The surface this nanobody covers is a patch of helices on a DUF6455 domain-containing protein from Donghicola, where nonpolar side chains lie among charged and polar ones. All structures and outcomes here are computational predictions, and none comes from an assay.

Target sequence: MSVSERYDHHAKLVANMADTLGVDLLERMQRGELDGEDLRQMVHKCTGCTSPCDCANWLDANAQGSEVAPSYCRNADTFEQMKG

Starting nanobody: QVQLVESGGGPVEAGGSLRLSCAASGRTSDIQALAWFRQAPGKEREFLSVLLLEFGLTSIADSVKGRFTMSRDPAKITVYLQMNGLKPEDTAVYYCAAVRKDQSLVGVEKRTDLDWGQGTQVTVSS

Predicted complex (target, then binder):
């Protein structure tokens, strides 16, 4: 998988995780609370994840929504701050 | 330059559904996001939704959340607005707009300096 393909894969994981947790990342960008660099950093952190298969499976199992991210999510603290 | 062509509008009965399409062509590499707005007669243009192309992220305005959803065709720069549970007050001209990469997304719902399509009329009868 090329660097851009890996980035795009993890961008989709970040987007799906946000949706599952009820966090509207794009709305936060519209309000100036999150910029494009912040979002790219979240994706970069996600590319360093050692559990991407577990993440994908968790997202499938929790398609209806969840209150908290799985403990191994490198963005869990970031998402928690956005929910508060 | 970028060209946007909306389609899928028309008459529909209250409670019905429509899917609008917006096809982007031209200099589409300069676009970061595509958005849907509408304008009812005598009213100001209303933001409905935006999709950020790089990440596939979407945001839907509270006024239509739960009834409208936005999506894209991954093979081309085409976005859709799926509208369910339509009401007479949804009657408006629906516009697609492109946000360029050199424009900010902050306050996009109030921007008028976007690249606009010609619009498609949606008329919801009771």
């Amino acid at each position: 998988m090329s660097v851009s393909e890996r980035y795009d894969h993890h961008a989709k994981l970040v987007a799906n995780m946000a949706d599952t947790l009820g966090v509207d990342l794009l709305e936060r960008m519209q309000r100036g609370e999150l910029d494009g660099e912040d979002l790219r950093q979240m994706v970069h952190k996600c590319t360093g994840c050692t559990s991407p298969c577990d993440c994908a499976n968790w997202l499938d199992a929790n398609a209806q929504g969840s209150e908290v991210a799985p403990s191994y999510c490198r963005n869990a603290d970031t998402f928690e701050q956005m929910k508060g | 330059q970028v060209q946007l062509v909306e389609s899928g509008g028309g008459p529909v009965e209250a409670g019905g559904s429509l899917r609008l399409s917006c096809a982007a062509s031209g200099r589409t590499s300069d676009i970061q996001a595509l958005a849907w707005f509408r304008q009812a007669p005598g009213k100001e243009r209303e933001f409905l939704s935006v999709l950020l192309l790089e990440f596939g992220l979407t945001s839907i305005a509270d006024s239509v959340k739960g009834r409208f959803t936005m999506s894209r065709d991954p093979a081309k720069i085409t976005v859709y607005l799926q509208m369910n549970g339509l009401k007479p007050e949804d009657t408006a001209v629906y516009y697609c707009a492109a946000v360029r990469k050199d424009q900010s997304l902050v306050g996009v719902e109030k921007r008028t300096d976007l690249d606009w399509g010609q619009g498609t009329q949606v008329t919801v009868s009771s």

Numbering is sequential along each chain, not by an antibody scheme. Of the residues named here, those below 50 belong to the target and the rest to the binder.

At the start, CDR2 residues Val50, Leu52, Leu57 and Ser59 gather around target Leu26. Phe55 lies against target Leu39, Arg40 and Val43, and Glu54 forms a salt bridge with Arg40. CDR3 meets target Gln30 and Gly32. Each round mutates the best design so far, called the baseline, and is judged against it.

## Round 1: positions 55 and 108

Phe55 to Leu in CDR2, with Val108 to Ala in CDR3, is predicted to be harmless, but brings no gain and is not kept. Leu55 retains target Leu39 and trades Arg40 and Val43 for Ala11 and Ala15, while Ala108 loses Gln30. The Glu54 salt bridge also goes. New contacts, including Leu52 with Leu39 and Leu105 with Met29, may compensate.

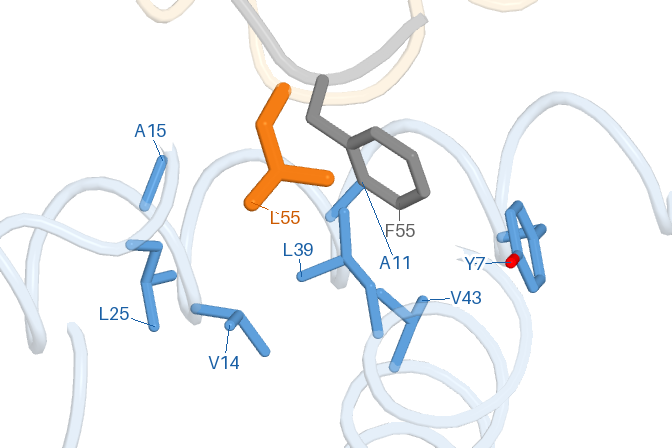
Phe55 to Leu near target Ala11, Ala15, Leu39 and Val43, with the old side chain gray, the new one orange and target residues blue. Each close-up shows one of several predicted models, with close polar atoms joined by dashes; the discussion ignores those that don't recur across predictions.

## Round 2: positions 55 and 57

Phe55 to Arg and Leu57 to Ser are predicted to destabilize the complex severely and are dropped. The binder can no longer be placed reliably. Leu57 normally covers target Ala15, Leu25, Leu26 and Leu39, so both mutations put polar groups on largely nonpolar surface. That probably explains the loss, though their shares cannot be separated.

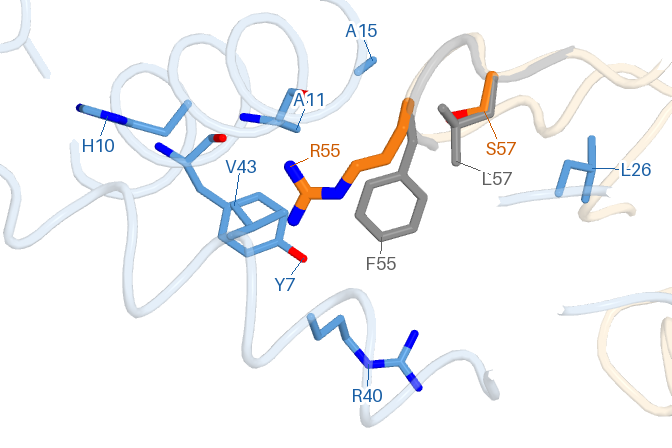
Phe55 to Arg and Leu57 to Ser, laid onto the baseline pose near target Ala15, Leu26, Arg40 and Val43.

## Round 3: position 101

The calculation is indifferent to Lys101 to Tyr, and the baseline stands. Neither side chain at this CDR3 position keeps steady contact with the target, which likely explains why exchanging a charge for a ring matters little.

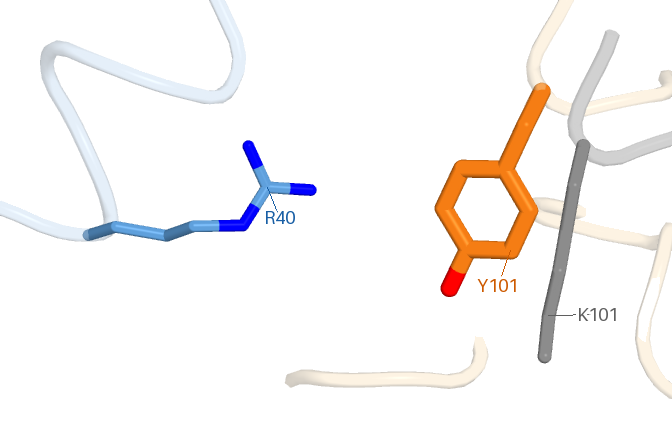
Lys101 to Tyr, shown with target Arg40.

## Round 4: position 105

With Leu105 to His in CDR3, the design is far less likely to bind, by the model, and is set aside. The leucine only grazes target Leu26, Met29 and Gln30, yet the variant has no dependable binding mode. A polar ring may suit this spot poorly, but such light contacts do not explain so large an effect.

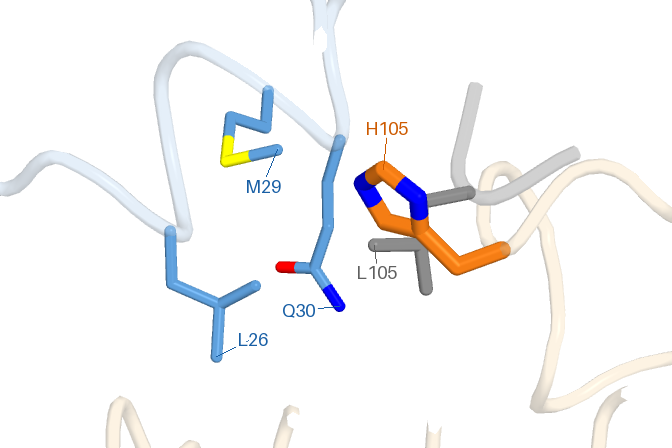
Leu105 to His beside target Leu26, Met29 and Gln30.

## Round 5: position 112

Thr112 to Asp leaves expected affinity about the same and is not adopted. This part of CDR3 has no lasting contact with the target before or after, so the added charge presumably faces solvent.

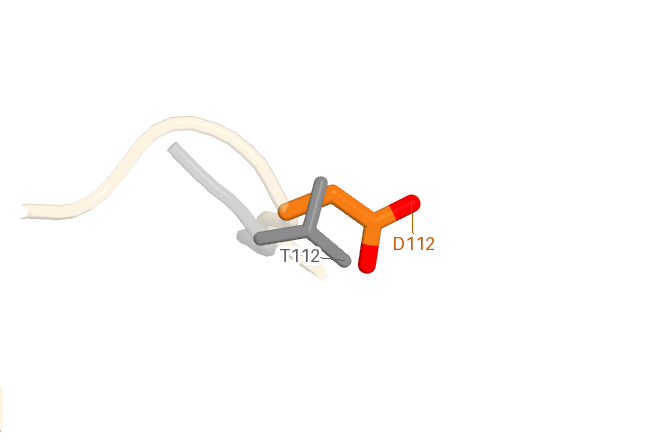
Thr112 to Asp, with no target residue near enough to draw.

## Round 6: positions 50 and 106

Val50 to Met in CDR2 and Val106 to Ser in CDR3 are together predicted to be harmless, and the baseline is unchanged. The longer Met50 keeps target Leu26 and reaches Gln30, and Leu105 settles against Met29. Ser106 only brushes the stretch from Met29 to Gly32, where valine rests on Gly32. Gains and losses may cancel.

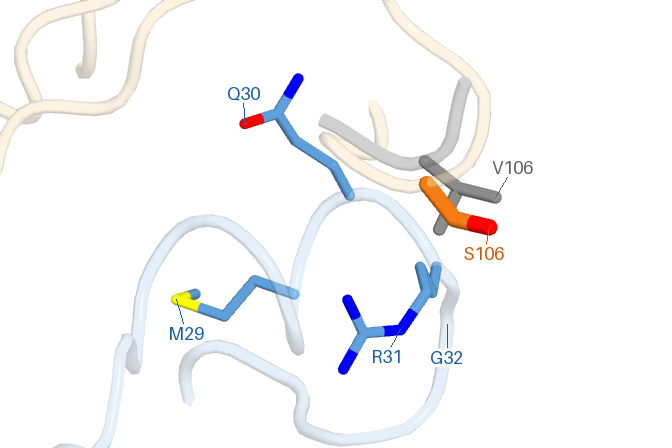
Val106 to Ser near target Met29, Gln30, Arg31 and Gly32.

## Round 7: positions 105 and 107

Leu105 to Ile with Gly107 to Asp is neither favored nor disfavored by the calculation, and is not kept. Ile105 stays nonpolar and sits against target Met29. Position 107 hydrogen-bonds to Gln30 backbone to backbone, a link that needs no side chain and survives the mutation.

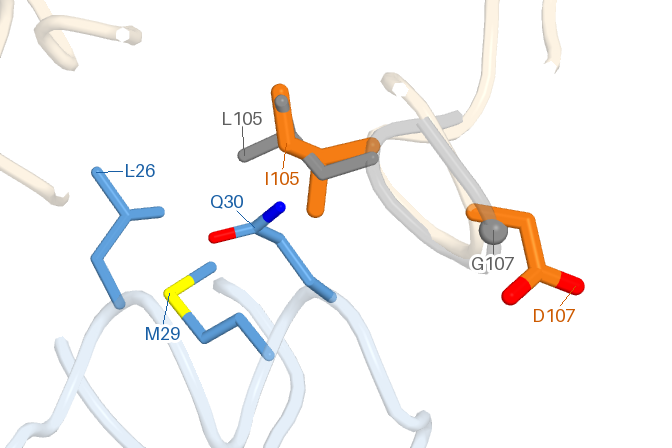
Leu105 to Ile and Gly107 to Asp beside target Leu26, Met29 and Gln30.

## Round 8: position 54

Glu54 to Phe in CDR2 is expected to reduce affinity and is rejected. The ring finds target Asp8 and Ala11 but cannot form the salt bridge with Arg40. The charge pair appears to be worth more than the new packing.

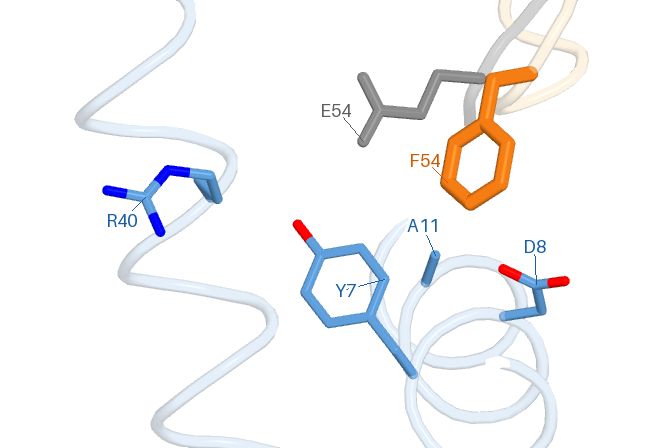
Glu54 to Phe among target Tyr7, Asp8, Ala11 and Arg40.

## Round 9: positions 56 and 59

Gly56 to Phe and Ser59 to Gln, both in CDR2, are predicted to stabilize the complex and enter the baseline. Where glycine makes no steady contact, Phe56 lies across target Asp8, Ala11 and Lys12, along one face of a helix. Gln59 keeps the Leu26 contact and the hydrogen bond to Gln30, but loses the bond to Asp24.

Elsewhere, Phe55 gains Gly36 and Val106 gains Gln30, while Leu57 leaves Leu26, and Gly107 and Val108 let go of Gln30. The surface buried by the new ring is a plausible source of the benefit, but neither mutation is tested alone.

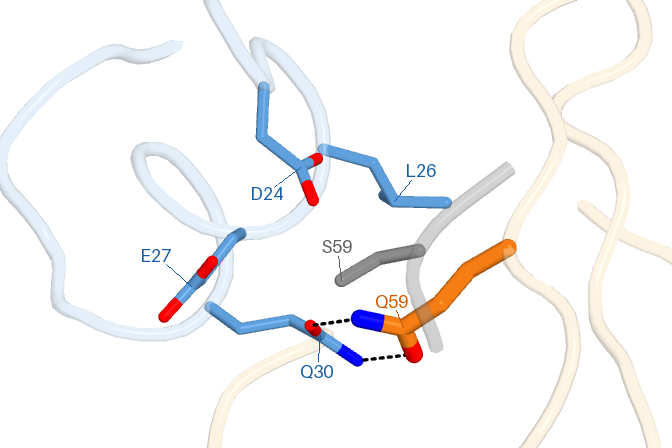
Ser59 to Gln near target Asp24, Leu26, Glu27 and Gln30.

## Round 10: positions 52 and 59

Leu52 to Arg and Gln59 to Glu are strongly disfavored by the calculation and are discarded. No trustworthy arrangement of the complex emerges. Leu52 normally touches target Met29, and Gln59 meets Leu26 and Gln30. Burying charge beside these uncharged residues is probably costly, and either mutation could be responsible.

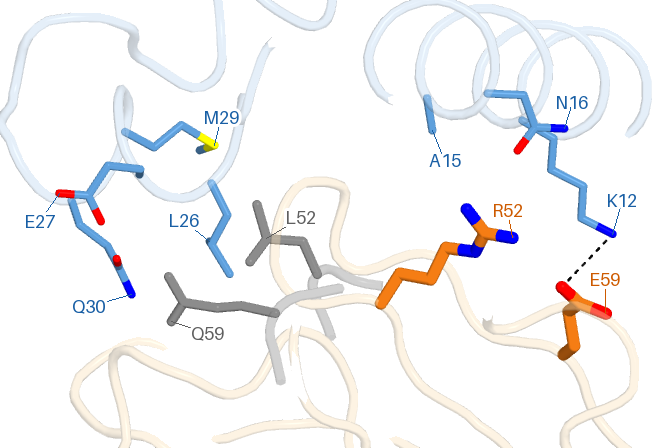
Leu52 to Arg and Gln59 to Glu near target Leu26, Glu27, Met29 and Gln30.

## Round 11: position 54

Glu54 to Tyr is predicted to be harmful, so glutamate stays. In this baseline Glu54 both pairs with target Arg40 and hydrogen-bonds to Tyr7, whereas tyrosine merely skims Tyr7 and Ala11. Several neighboring contacts revert to their starting pattern. As with phenylalanine, a ring seems a poor substitute for the carboxylate.

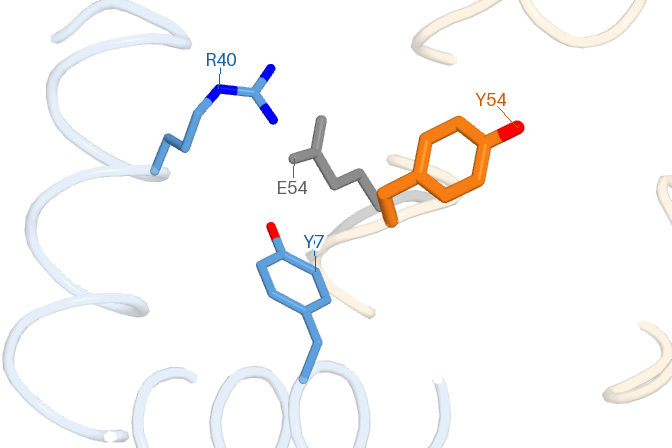
Glu54 to Tyr beside target Tyr7 and Arg40.

## Round 12: position 106

Val106 to Asp in CDR3 is expected to enhance affinity and is carried forward. Aspartate touches target Gln30 more lightly than valine does, and Gln59 loses Leu26, so the contacts do not account for the gain. A charged group may simply be comfortable at a partly exposed edge.

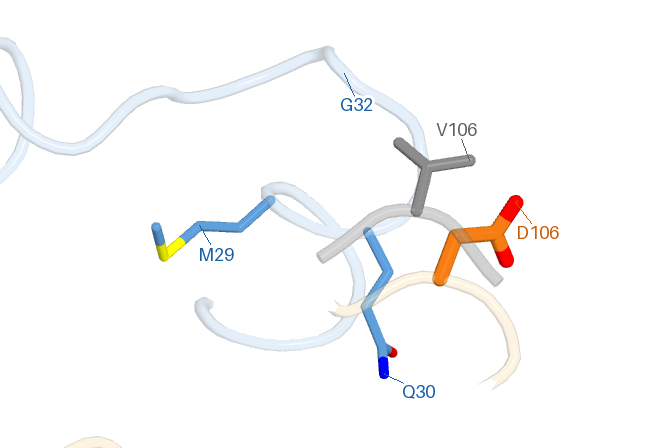
Val106 to Asp near target Met29, Gln30 and Gly32.

## Round 13: position 52

Leu52 to Val is predicted to be helpful and joins the baseline. The side chain's contact moves from target Met29 to Leu26. Valine is still nonpolar but one carbon smaller, which may let CDR2 fit more easily against this helix.

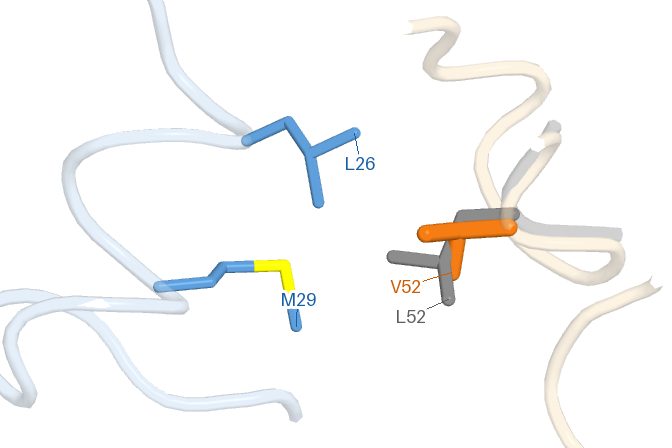
Leu52 to Val beside target Leu26 and Met29.

## Round 14: position 57

Leu57 to Tyr makes binding much less likely, by the model, and is not retained. Leucine nestles among target Ala15, Leu25 and Leu26, whereas with tyrosine the binder's placement becomes uncertain. This nonpolar spot probably lacks room for a rigid ring and a partner for its hydroxyl.

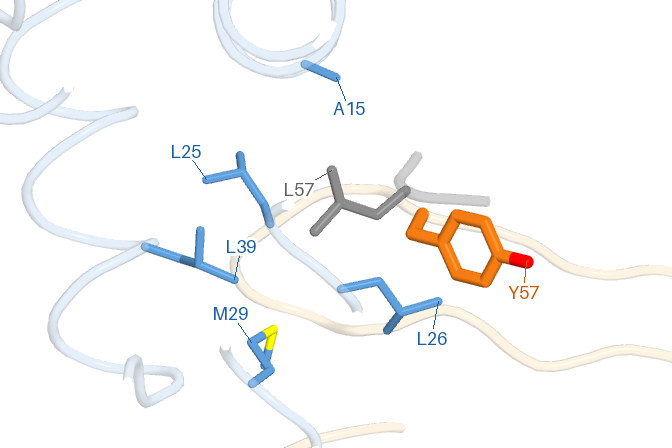
Leu57 to Tyr among target Ala15, Leu25, Leu26, Met29 and Leu39.

## Round 15: position 56

Phe56 to Tyr is predicted to be harmless, though without benefit, so phenylalanine remains. The ring still lies on target Asp8 and Lys12, but no longer on Ala11. These polar surroundings may accept a hydroxyl more readily than those of position 57.

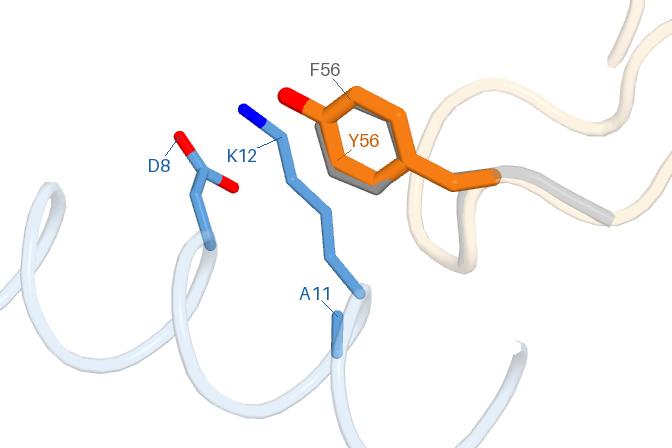
Phe56 to Tyr beside target Asp8, Ala11 and Lys12.

## Round 16: positions 54 and 55

Glu54 to Asp with Phe55 to Asn is expected to reduce affinity sharply and is dropped. The model cannot settle on a bound position. The shorter acid may fail to reach target Tyr7 and Arg40, and asparagine offers little nonpolar surface to Gly36, Leu39 and Val43. Either loss could dominate.

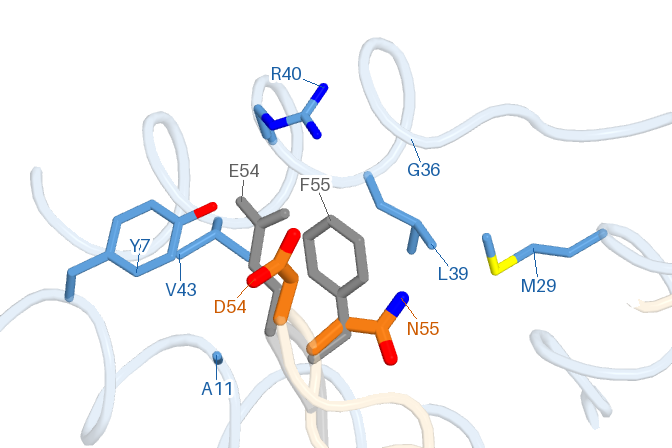
Glu54 to Asp and Phe55 to Asn, laid onto the baseline pose near target Tyr7, Leu39, Arg40 and Val43.

## Round 17: positions 54 and 106

The calculation heavily disfavors Glu54 to Trp with Asp106 to Ala, and the baseline holds. The variant has no reliable docked structure. It removes the acid that pairs with target Arg40, along with the aspartate that by now rests against Gln30. The result fits the earlier rings at position 54, but Ala106 may contribute.

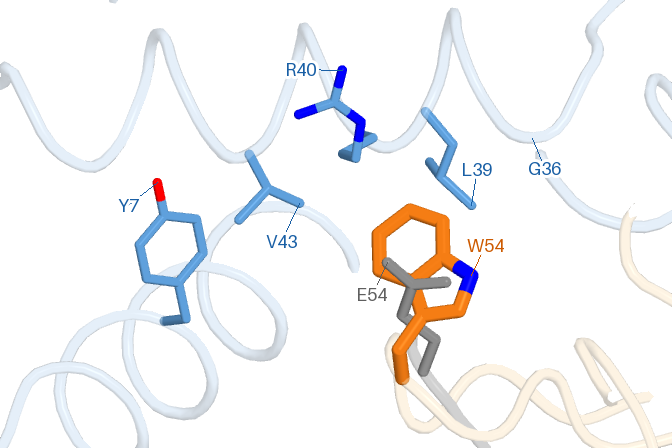
Glu54 to Trp near target Tyr7, Gly36, Leu39 and Arg40.

## Round 18: position 55

Phe55 to Tyr is predicted to be very harmful and is rejected. Tyrosine keeps target Leu39 and Arg40 and adds hydrogen bonds to Arg40 and the Gly36 backbone. However, its packing against Gly36 and Val43 goes, as does that of Glu54 against Arg40. The new bonds apparently do not repay the poorer fit and the cost of stripping water from a hydroxyl.

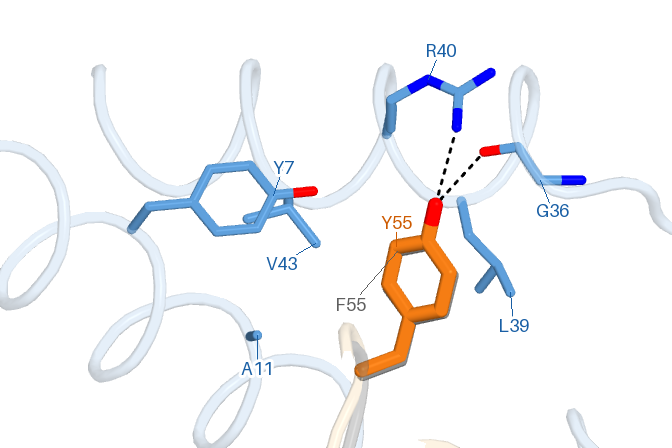
Phe55 to Tyr among target Gly36, Leu39, Arg40 and Val43.

## Round 19: positions 55 and 105

Phe55 to Leu with Leu105 to Ile is predicted to destabilize the complex greatly and is not kept. No convincing complex is modelled. In the baseline, Phe55 covers the target helix from Gly36 to Val43, while Leu105 meets Met29 and makes a backbone hydrogen bond to Gln30. Each mutation is tolerated in another pairing (rounds 1 and 7), so the cause may be their combination or an interface that has become less forgiving.

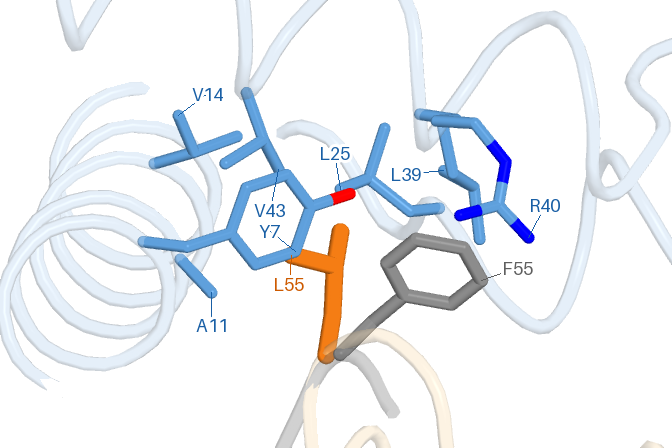
Phe55 to Leu near target Ala11, Leu39, Arg40 and Val43.

## The resulting design

The best design is the baseline from round 13: QVQLVESGGGPVEAGGSLRLSCAASGRTSDIQALAWFRQAPGKEREFLSVLVLEFFLTQIADSVKGRFTMSRDPAKITVYLQMNGLKPEDTAVYYCAAVRKDQSLDGVEKRTDLDWGQGTQVTVSS

It carries Leu52 to Val, Gly56 to Phe, Ser59 to Gln and Val106 to Asp. The calculation favors it strongly over the starting nanobody, and its interface is modelled with confidence.

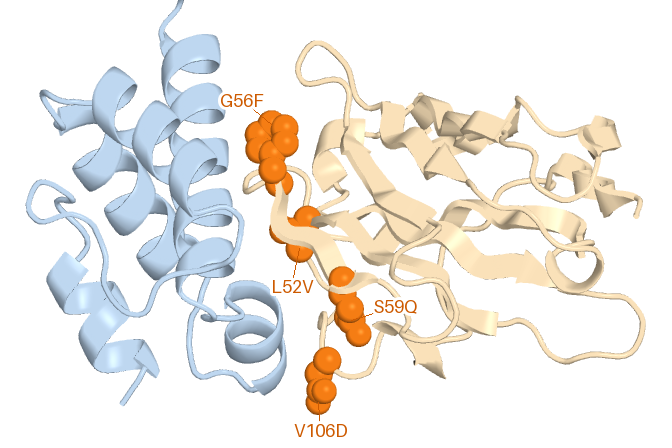
The whole final complex, with the target pale blue, the binder pale orange and the side chains that differ from the start as orange spheres.

## What this target wants

The predictions favor a mostly nonpolar CDR2 with closely fitted shapes: Phe55 against target Gly36, Leu39, Arg40 and Val43, Leu57 against Ala15, Leu25 and Leu26, and a compact Val52 on Leu26. Position 56 extends the interface over Asp8 and Lys12, where phenylalanine and tyrosine do about equally well.

Around that core, they favor Glu54 for target Arg40 and Tyr7, and an aliphatic side chain at 105 for Met29, with leucine the safest choice. Target Gln30 is met by a neutral hydrogen-bonding residue at 59 and by Asp106, whose advantage remains unexplained.

The predictions argue against rings at 54, tyrosine at 55 or 57, histidine at 105 and, on the evidence of paired mutations only, charged or small polar residues at 52, 55 and 57. On this surface they favor preserving nonpolar fit and the salt bridge over adding bulk or hydrogen bonds within the core.